Designing a minibinder against GrpE

The target is GrpE from Geodermatophilaceae, a nucleotide exchange factor for the chaperone DnaK.

Target sequence, possibly one domain of the protein: MSEHNSDTEFEAPAAAAEPMDEVDRQLAERLEDLQRITAEYANYRRRVERDRVLVVDQAAERFAGQLFPIVDDIERARDHGDLTGAFKVVADRVLGLLDGLGVATFGTAGDPFDPALHEAVLHDTSPDVSVPTASTVLRPGFRRGDRVLRTAMVGVTDPESPAPAPAGAADVIDGDVIDGEVIDDPAQPEGSTAGPTAG

Starting binder, 82 residues: QRLREAVRSLREILREIPKIKSDDDIRRYLYSRGVYYVNSSHYGNYFRLRSGNFVILLRVDPSDLREFVRKIERILEVLERQ

A model of the two together, with the target as the first chain:
Amino acid sequence: MSEHNSDTEFEAPAAAAEPMDEVDRQLAERLEDLQRITAEYANYRRRVERDRVLVVDQAAERFAGQLFPIVDDIERARDHGDLTGAFKVVADRVLGLLDGLGVATFGTAGDPFDPALHEAVLHDTSPDVSVPTASTVLRPGFRRGDRVLRTAMVGVTDPESPAPAPAGAADVIDGDVIDGEVIDDPAQPEGSTAGPTAG
Amino acid sequence: QRLREAVRSLREILREIPKIKSDDDIRRYLYSRGVYYVNSSHYGNYFRLRSGNFVILLRVDPSDLREFVRKIERILEVLERQ
């Protein structure tokens, strides 16, 4: 089935205009082709521009990620009082590069624990907190706008229970246990692996 | 100071896992070291290891034990910089 519509061609006059009728129809078809190609090209250009922005953002984030260990070293030097003199000038320039990329640090001791921002790697309990709290910051996080590039590694503190949990059970930090792993075998008594020194 | 024992425990685990050939034997080794897989409503799913007054949390997929090794390496880097 041909989709060629020639409503404009119905206005063409008699036989003396027959070559003009065919030219008018061909012109209409070429105009439709041109309009379609133009729209396709505009859509392609829009997609290419969008992809180019994404590539630039990905490159900036990849470069920033290579700086994160260096920033960690700078922060460690600052904490030990070693961030002085010419080293401080270089360190400030490195931190300025992250600023220029729009990368900010986060992670403040005492913040409520947020799994979108924090990765808990140490855990204890304390009566001094009322909610799970990122009580220590072992390594800060980095973000660029709304995107978290690296979570903060934190030590978390849970509220201390008023009553101690029963001993000797499969106790867990907050009372939930996932089962379904081979390591959850009920047949391993506590004393069965006592002390082979051959390690 | 208290982190020294945790670092030692993690280093021992990191040294032994590459010597173990099957995933099932790795899981048995971890269990023998007191490393348990647990769920927490606040902290998600993680391997748990008690080290003195701390509990160490290793958030990894239990089906991907190569990521377990990478996670230990990453945590050791952070703890040794303290």
């Amino acid at each position: 089935m041909s989709e060629h519509n020639s409503d404009t061609e119905f206005e063409a006059p008699a036989a003396a205009a027959e070559p003009m009728d065919e030219v008018d129809r061909q012109l209409a078809e070429r105009l439709e082709d041109l309009q379609r190609i133009t729209a396709e090209y505009a859509n392609y250009r829009r997609r290419v521009e969008r992809d180019r922005v994404l590539v630039v953002d990905q490159a900036a984030e990849r470069f920033a990620g290579q700086l994160f260990p260096i920033v960690d070293d700078i922060e460690r030097a600052r904490d030990h009082g070693d961030l002085t003199g010419a080293f401080k000038v270089v360190a400030d320039r490195v931190l300025g590069l992250l600023d220029g990329l729009g990368v900010a640090t986060f992670g403040t001791a005492g913040d409520p624990f947020d799994p979108a921002l924090h990765e808990a790697v140490l855990h204890d309990t304390s009566p001094d907190v009322s909610v799970p709290t990122a009580s220590t910051v072992l390594r800060p996080g980095f973000r660029r706008g709304d995107r978290v590039l690296r979570t903060a590694m934190v030590g978390v503190t849970d509220p201390e229970s008023p009553a101690p949990a029963p001993a000797g059970a499969a106790d867990v930090i907050d009372g939930d246990v996932i089962d379904g792993e081979v390591i959850d075998d009920p047949a391993q008594p506590e004393g069965s692996t006592a002390g082979p020194t051959a390690g | 100071q208290r982190l020294r024992e945790a670092v030692r425990s993690l280093r021992e685990i990191l040294r032994e896992i590459p010597k173990i050939k099957s995933d099932d034997d790795i899981r048995r080794y971890l269990y023998s070291r007191g490393v348990y897989y647990v769920n927490s409503s606040h902290y998600g799913n993680y391997f748990r290891l008690r080290s003195g007054n701390f509990v160490i949390l290793l958030r990894v997929d239990p089906s991907d034990l190569r990521e377990f090794v990478r996670k230990i390496e990453r945590i050791l880097e952070v703890l040794e910089r303290q």

The site centers on the target's strands, around E119 to H123, L138, R139 and M153. It also takes in a target helix bearing D72 and D73, and a long acidic tail with hydrophobic residues such as I178 and I183. From here on, target residues are labelled as such, and all others belong to the binder.

None of these binders was made or tested, so every structure and binding effect is a prediction.

Q: In the binder's first strand, Y36 has no lasting contact with the target, and N39 rests against target I178. What does Y36R+N39R do?

A: The design is predicted to bind better and becomes the best design so far. The binder shifts, R36 meets target V182, and L57 reaches target L122, while R39 has no steady partner. Added positive charge may suit the acidic tail, though neither substitution can be credited alone.

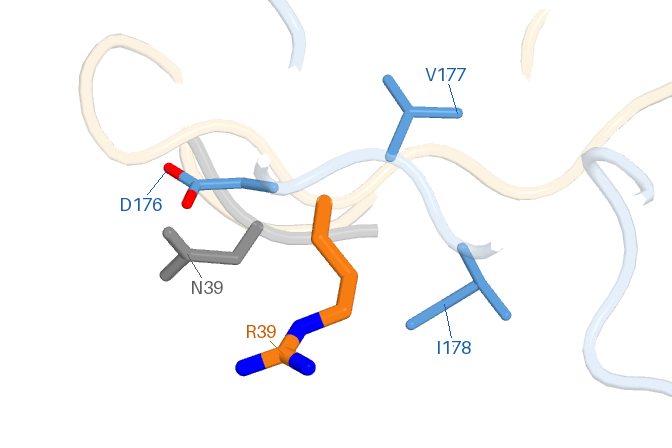
N39R with target D176, V177 and I178, showing the old side chain in gray, the new one in orange and target residues in blue. Only one of the repeated predictions is pictured each time, with dashes for its possible hydrogen bonds; a bond that most other predictions lack is treated as absent in the text.

Q: With both arginines kept, loop residue L3 grazes target L122, V55 in the third strand pairs backbones with target H123, and R74 in the third helix lacks a steady partner. What follows from L3Y+V55T+R74E?

A: The combination is computed to be favorable, making this the best design so far. Y3 lies against target L122 and L138. T55 keeps the backbone bond and adds target I178, while E74 forms a salt bridge with target R139 and touches target M153. Complementary charge and greater hydrophobic coverage are both plausible reasons.

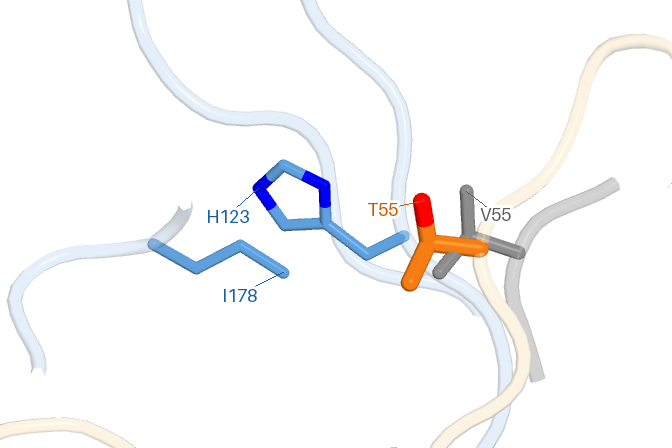
V55T with target H123 and I178.

Q: On this new base, A6 in the first helix makes no regular contact. R81 in the third helix forms salt bridges with target D72 and D73 but presses against positively charged target R76. How does A6V+R81Q fare?

A: It is predicted to bind about as well and is not kept. V6 reaches target L122, and Q81 stays against target R76 without the bridges. Relief from repulsion may offset the lost attraction.

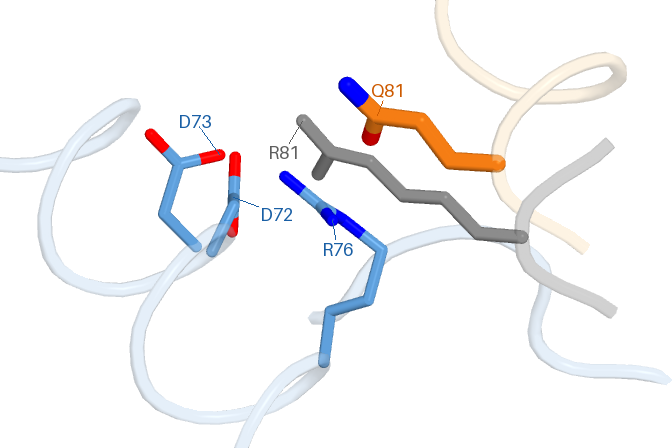
R81Q with target D72, D73 and R76.

Q: K19, in the first helix, has no stable target partner. What if R81 gives up its bridges to target D72 and D73 as part of K19G+R81Q?

A: The computed effect is neutral, so the best design so far stands. The binder shifts, and Q81 hydrogen-bonds to target R76. This patch of mixed charge seems able to accommodate either arginine or a neutral amide.

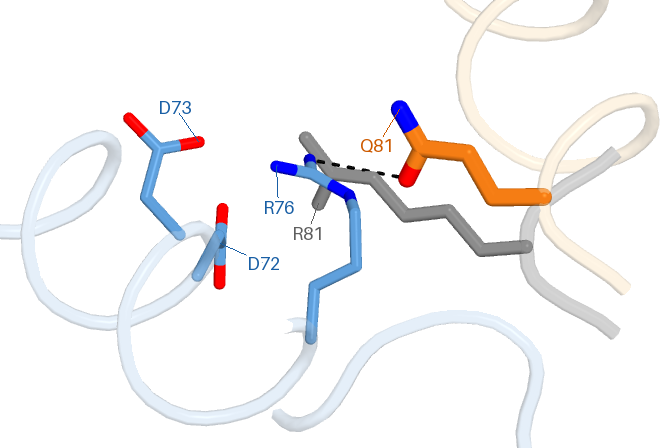
R81Q beside the target helix residues D72, D73 and R76.

Q: Neither A6 nor D24, which sits in the second helix, touches the target consistently. What comes of A6V+D24R?

A: Predicted binding hardly changes, and the pair is dropped. V6 again meets target L122, R24 finds no partner, and contacts with target P186 and E119 are lost by F47 and R59, respectively. The extra hydrophobic contact brings no evident net gain.

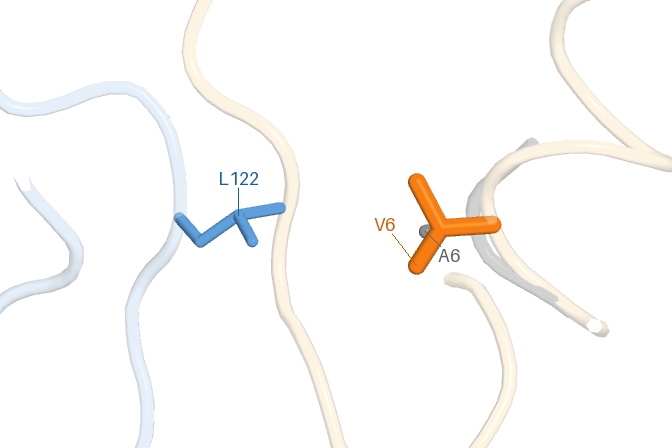
A6V with target L122.

Q: Y37, in the first strand, pairs backbones with target I183 and lies against target I183 and P186. I75, in the third helix, touches target V121 and M153. What happens with the smaller side chains of Y37N+I75V?

A: The design is predicted to bind similarly and is set aside. N37 retains only packing with target I183, and V75 only with target V121. L79 gains target L122, which may partly compensate.

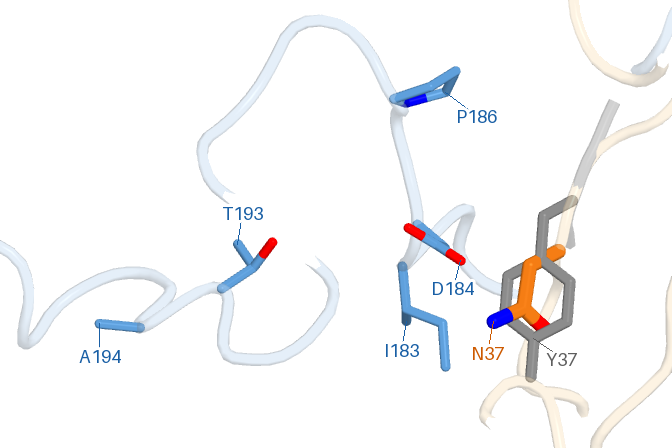
Y37N with target I183, D184 and P186.

Q: Loop residue R59 leans on target E119, while E67 in the third helix has no regular partner. Does R59K+E67D matter?

A: It is computed to be neutral and is not carried forward. K59 only brushes target E119, and H42 picks up target D179. Both substitutions preserve charge, which probably limits their effect.

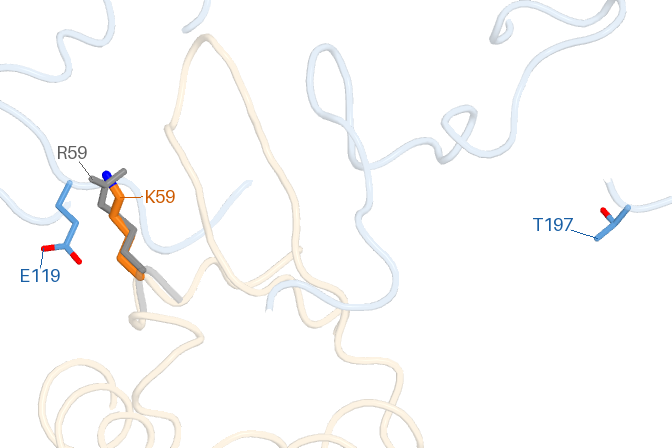
R59K with target E119 and T197.

Q: Loop residue S40 hydrogen-bonds to the backbone of target D179, L65 in the third helix has no steady contact, and R81 bridges to target D72 and D73. What about S40K+L65P+R81Q?

A: Predicted binding stays level, and nothing is kept. K40 skims the tail, Q81 hydrogen-bonds to target R76, and Y31 gains target D184 and D185. New tail contacts may make up for those lost.

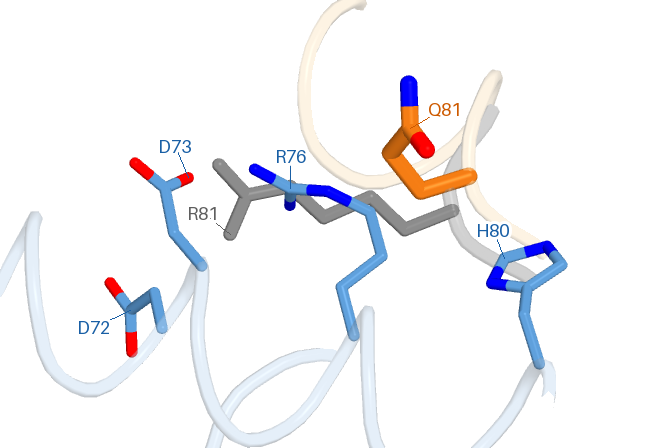
R81Q with target D72, D73, R76 and H80.

Q: V7 in the first helix and L49 in the second strand have no lasting target contacts, unlike R81 with its salt bridges. Where does V7I+L49K+R81Q lead?

A: It is predicted to bind much like the best design so far, which stays in place. I7 and K49 gain no partners, and Q81 bonds to target R76. That fits a roughly even trade at position 81.

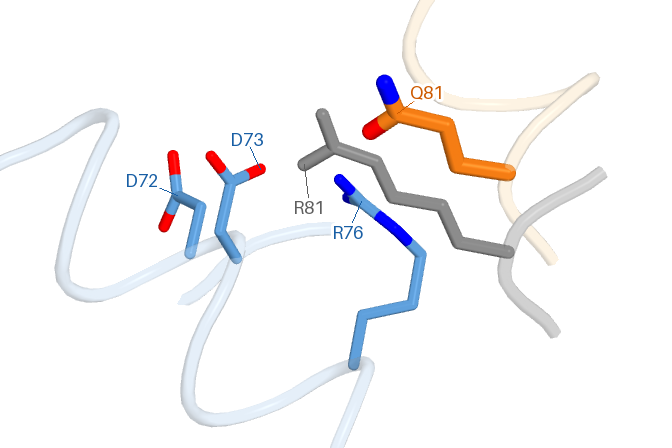
Position 81 in R81Q, with target D72, D73 and R76.

Q: In the best design so far, R39 pairs backbones with target E181 and touches target I183. K71, in the third helix, forms a salt bridge with target E119. What does R39H+K71H do?

A: The pair is computed to make little difference and is left behind. H39 keeps both contacts, consistent with a backbone bond that needs no particular side chain. H71 loses the bridge, suggesting that it is dispensable here.

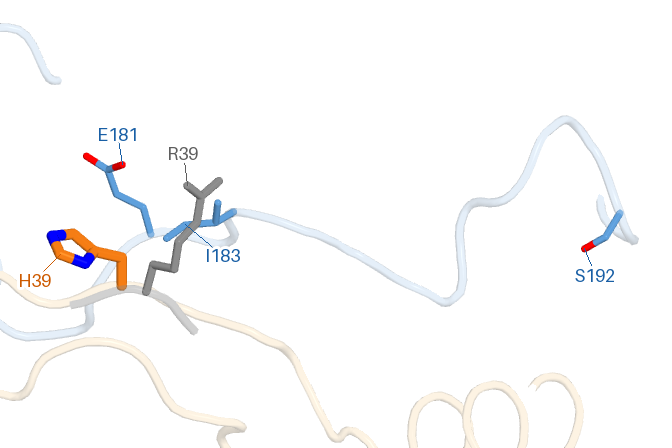
R39H with target E181, I183 and S192.

Q: L57, in the third strand, nestles against target A120, V121 and H123 and pairs backbones with target V121. N45, in the second strand, has no steady partner. How does N45Q+L57S turn out?

A: Binding is predicted to be about the same, so neither is adopted. Q45 remains unengaged. In a shifted pose, S57 keeps the pairing and hydrogen-bonds to target H123 and the backbone of target A120. These polar bonds may stand in for leucine's packing.

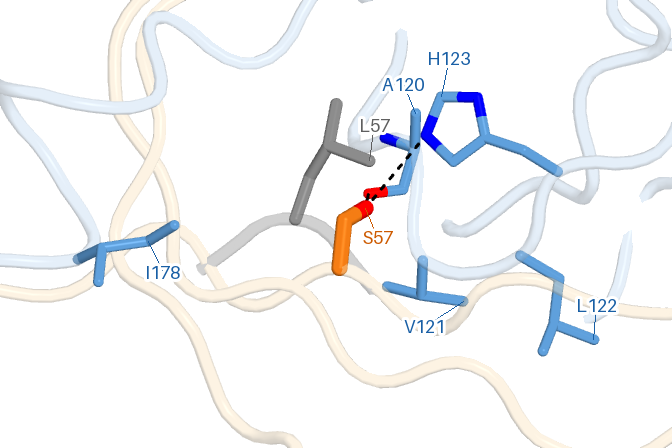
L57S with target A120, V121, L122 and H123.

Q: L57 sits on that same target strand, loop residue P62 rests on target P186, and E74 bridges to target R139. What is the effect of L57M+P62K+E74H?

A: The design is predicted to bind worse and is discarded. M57 loses target A120, K62 has no steady contact, and H74 offers target R139 a hydrogen bond in place of the salt bridge. The binder shifts, and Y37 lets go of target I183. Weaker charge pairing or a loosened tail could be responsible.

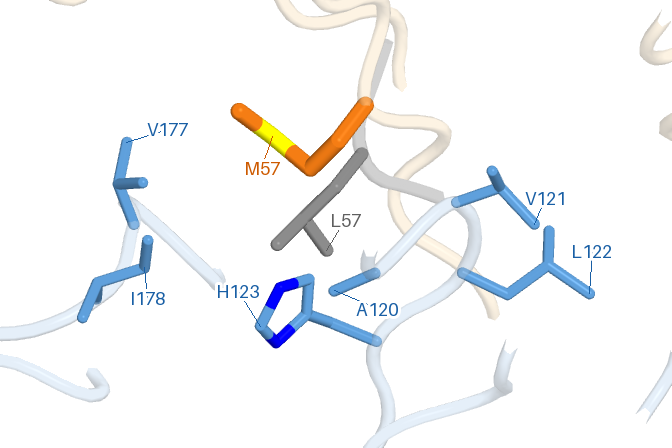
L57M with target A120, V121, L122 and H123.

Q: Y37 holds target I183 and P186, Y46 in the second strand grazes target I178, and P62 touches target P186. What would you expect of Y37E+Y46L+P62A?

A: It is computed to be neutral and is not retained. The binder moves, E37 only brushes target V182 and I183, and L46 and A62 have no steady partners. The contacts do not explain why these losses are tolerated.

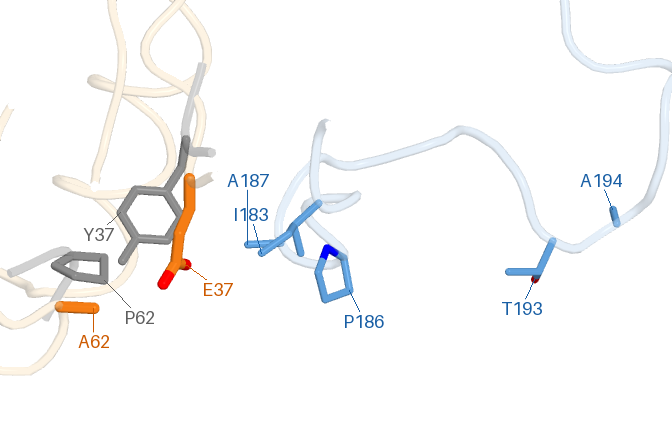
Y37E and P62A with target I183, P186 and A187.

Q: Loop residue H42 touches target P132, F54 in the third strand lies on target L122 and D124, and V7 has no regular contact. How does V7I+H42R+F54L compare?

A: Predicted binding is essentially unchanged, so the best design so far remains. In a shifted pose, R42 keeps target P132, adds target F113 and bridges to target D158. Neither I7 nor L54 engages the target, so gains at 42 may cancel losses at 54.

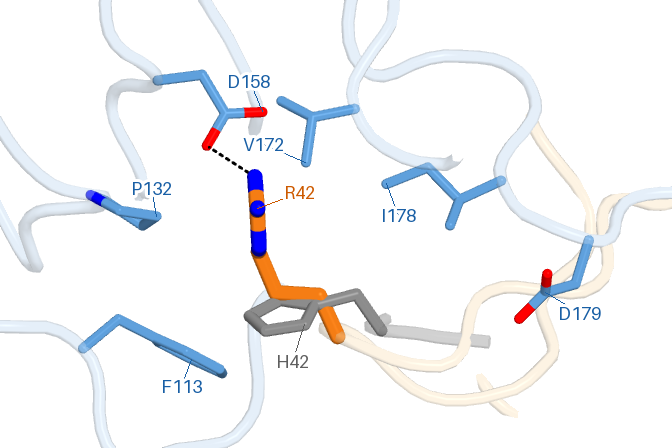
H42R with target F113, P132 and D158.

Q: Loop residue D61 has no lasting partner, P62 meets target P186, and E74 pairs with target R139. What happens with D61E+P62K+E74R?

A: This set is computed to be unfavorable and is dropped. E61 and K62 make no steady contacts, the binder shifts, and R39 releases the tail. R74 still touches target M153 but puts positive charge beside target R139. Repulsion is a likely contributor, although P62K could also matter.

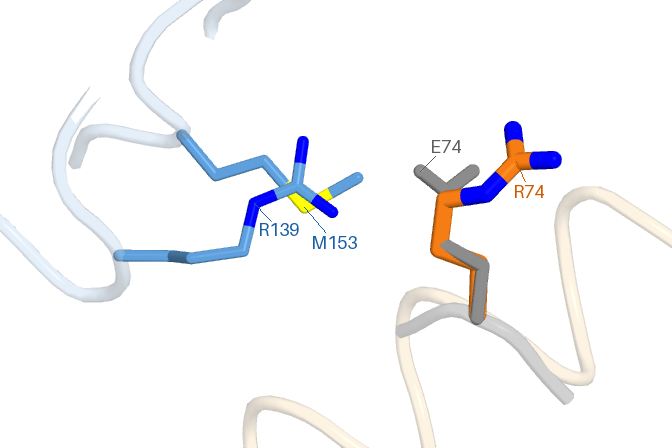
E74R with target R139 and M153, with the old binder laid onto the new pose.

Q: H42 rests on target P132, and R48 in the second strand skims target G175 and V182. What does trimming them with H42S+R48A do?

A: The design is predicted to bind comparably and is not kept. S42 lightly touches target F113 and P115, and A48 has no stable contact. Neither original side chain appears essential.

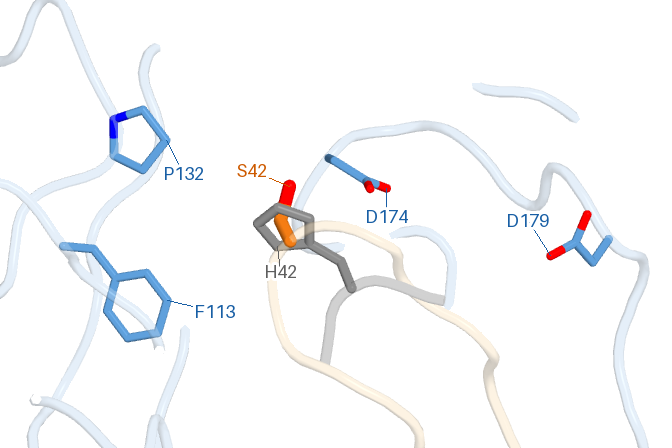
H42S with target F113, P132, D174 and D179.

Q: R39 lies along target E181 and I183, N45 is unengaged, and L79 in the third helix touches target L138. What results from R39E+N45Y+L79K?

A: Predicted binding is worse, and the substitutions are discarded. As the binder shifts, E39 keeps its backbone bond but loses target I183, which Y45 now touches. K79 scarcely reaches target L138, and Y3 loses it. An acid beside the acidic tail and a charge at a hydrophobic patch are both plausible causes.

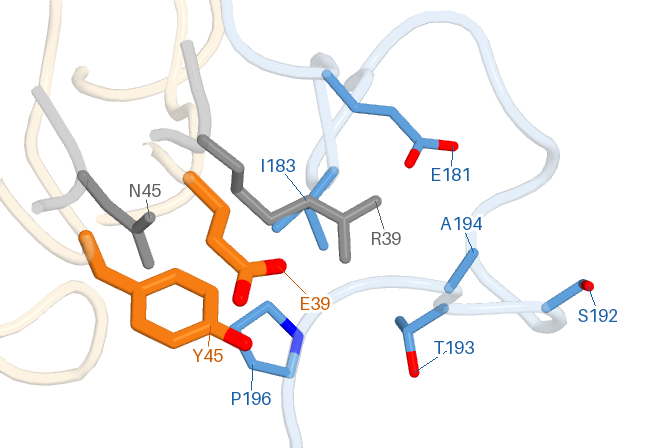
R39E and N45Y with target residues including E181 and I183.

The best design overall carries L3Y+Y36R+N39R+V55T+R74E. It is predicted to bind far better than the start, with a confidently modelled interface.

Final sequence: QRYREAVRSLREILREIPKIKSDDDIRRYLYSRGVRYVRSSHYGNYFRLRSGNFTILLRVDPSDLREFVRKIEEILEVLERQ

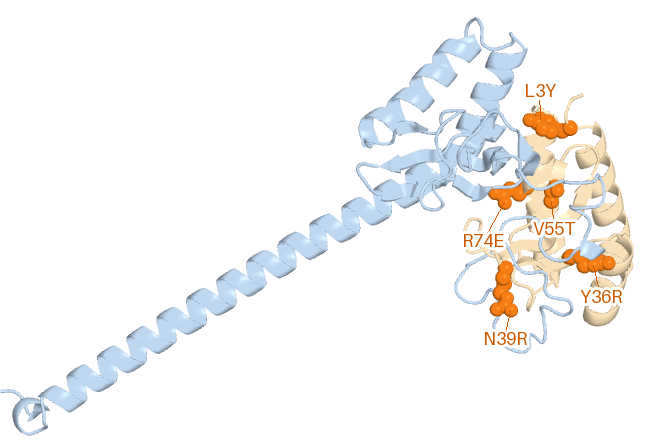
The final complex, with the target in pale blue, the binder in pale orange and side chains that differ from the start as orange spheres.

So what does this target want? The predictions favor backbone pairing in two places: T55 and L57 with target H123 and V121, and Y37 and R39 with target I183 and E181. Around the target's strands, they favor hydrophobic cover, with Y3, I75, V78 and L79 spread over target V121, L122, L138 and M153. Aromatic Y43 sits among target F113, H123 and V156 and bonds to target D158, though it is never varied.

They also favor complementary charge: an acid at 74 facing target R139, and arginines at 36 and 39 along the acidic tail, with histidine tolerated at 39. Positions 37, 42, 71 and 81 appear more forgiving, and 57 accepts a hydrogen-bonding serine.

The predictions disfavor replacing E74 with histidine or arginine alongside P62K, and a combination that puts an acid at 39 and lysine at 79. Because every substitution comes with others, these preferences at single positions remain inferences.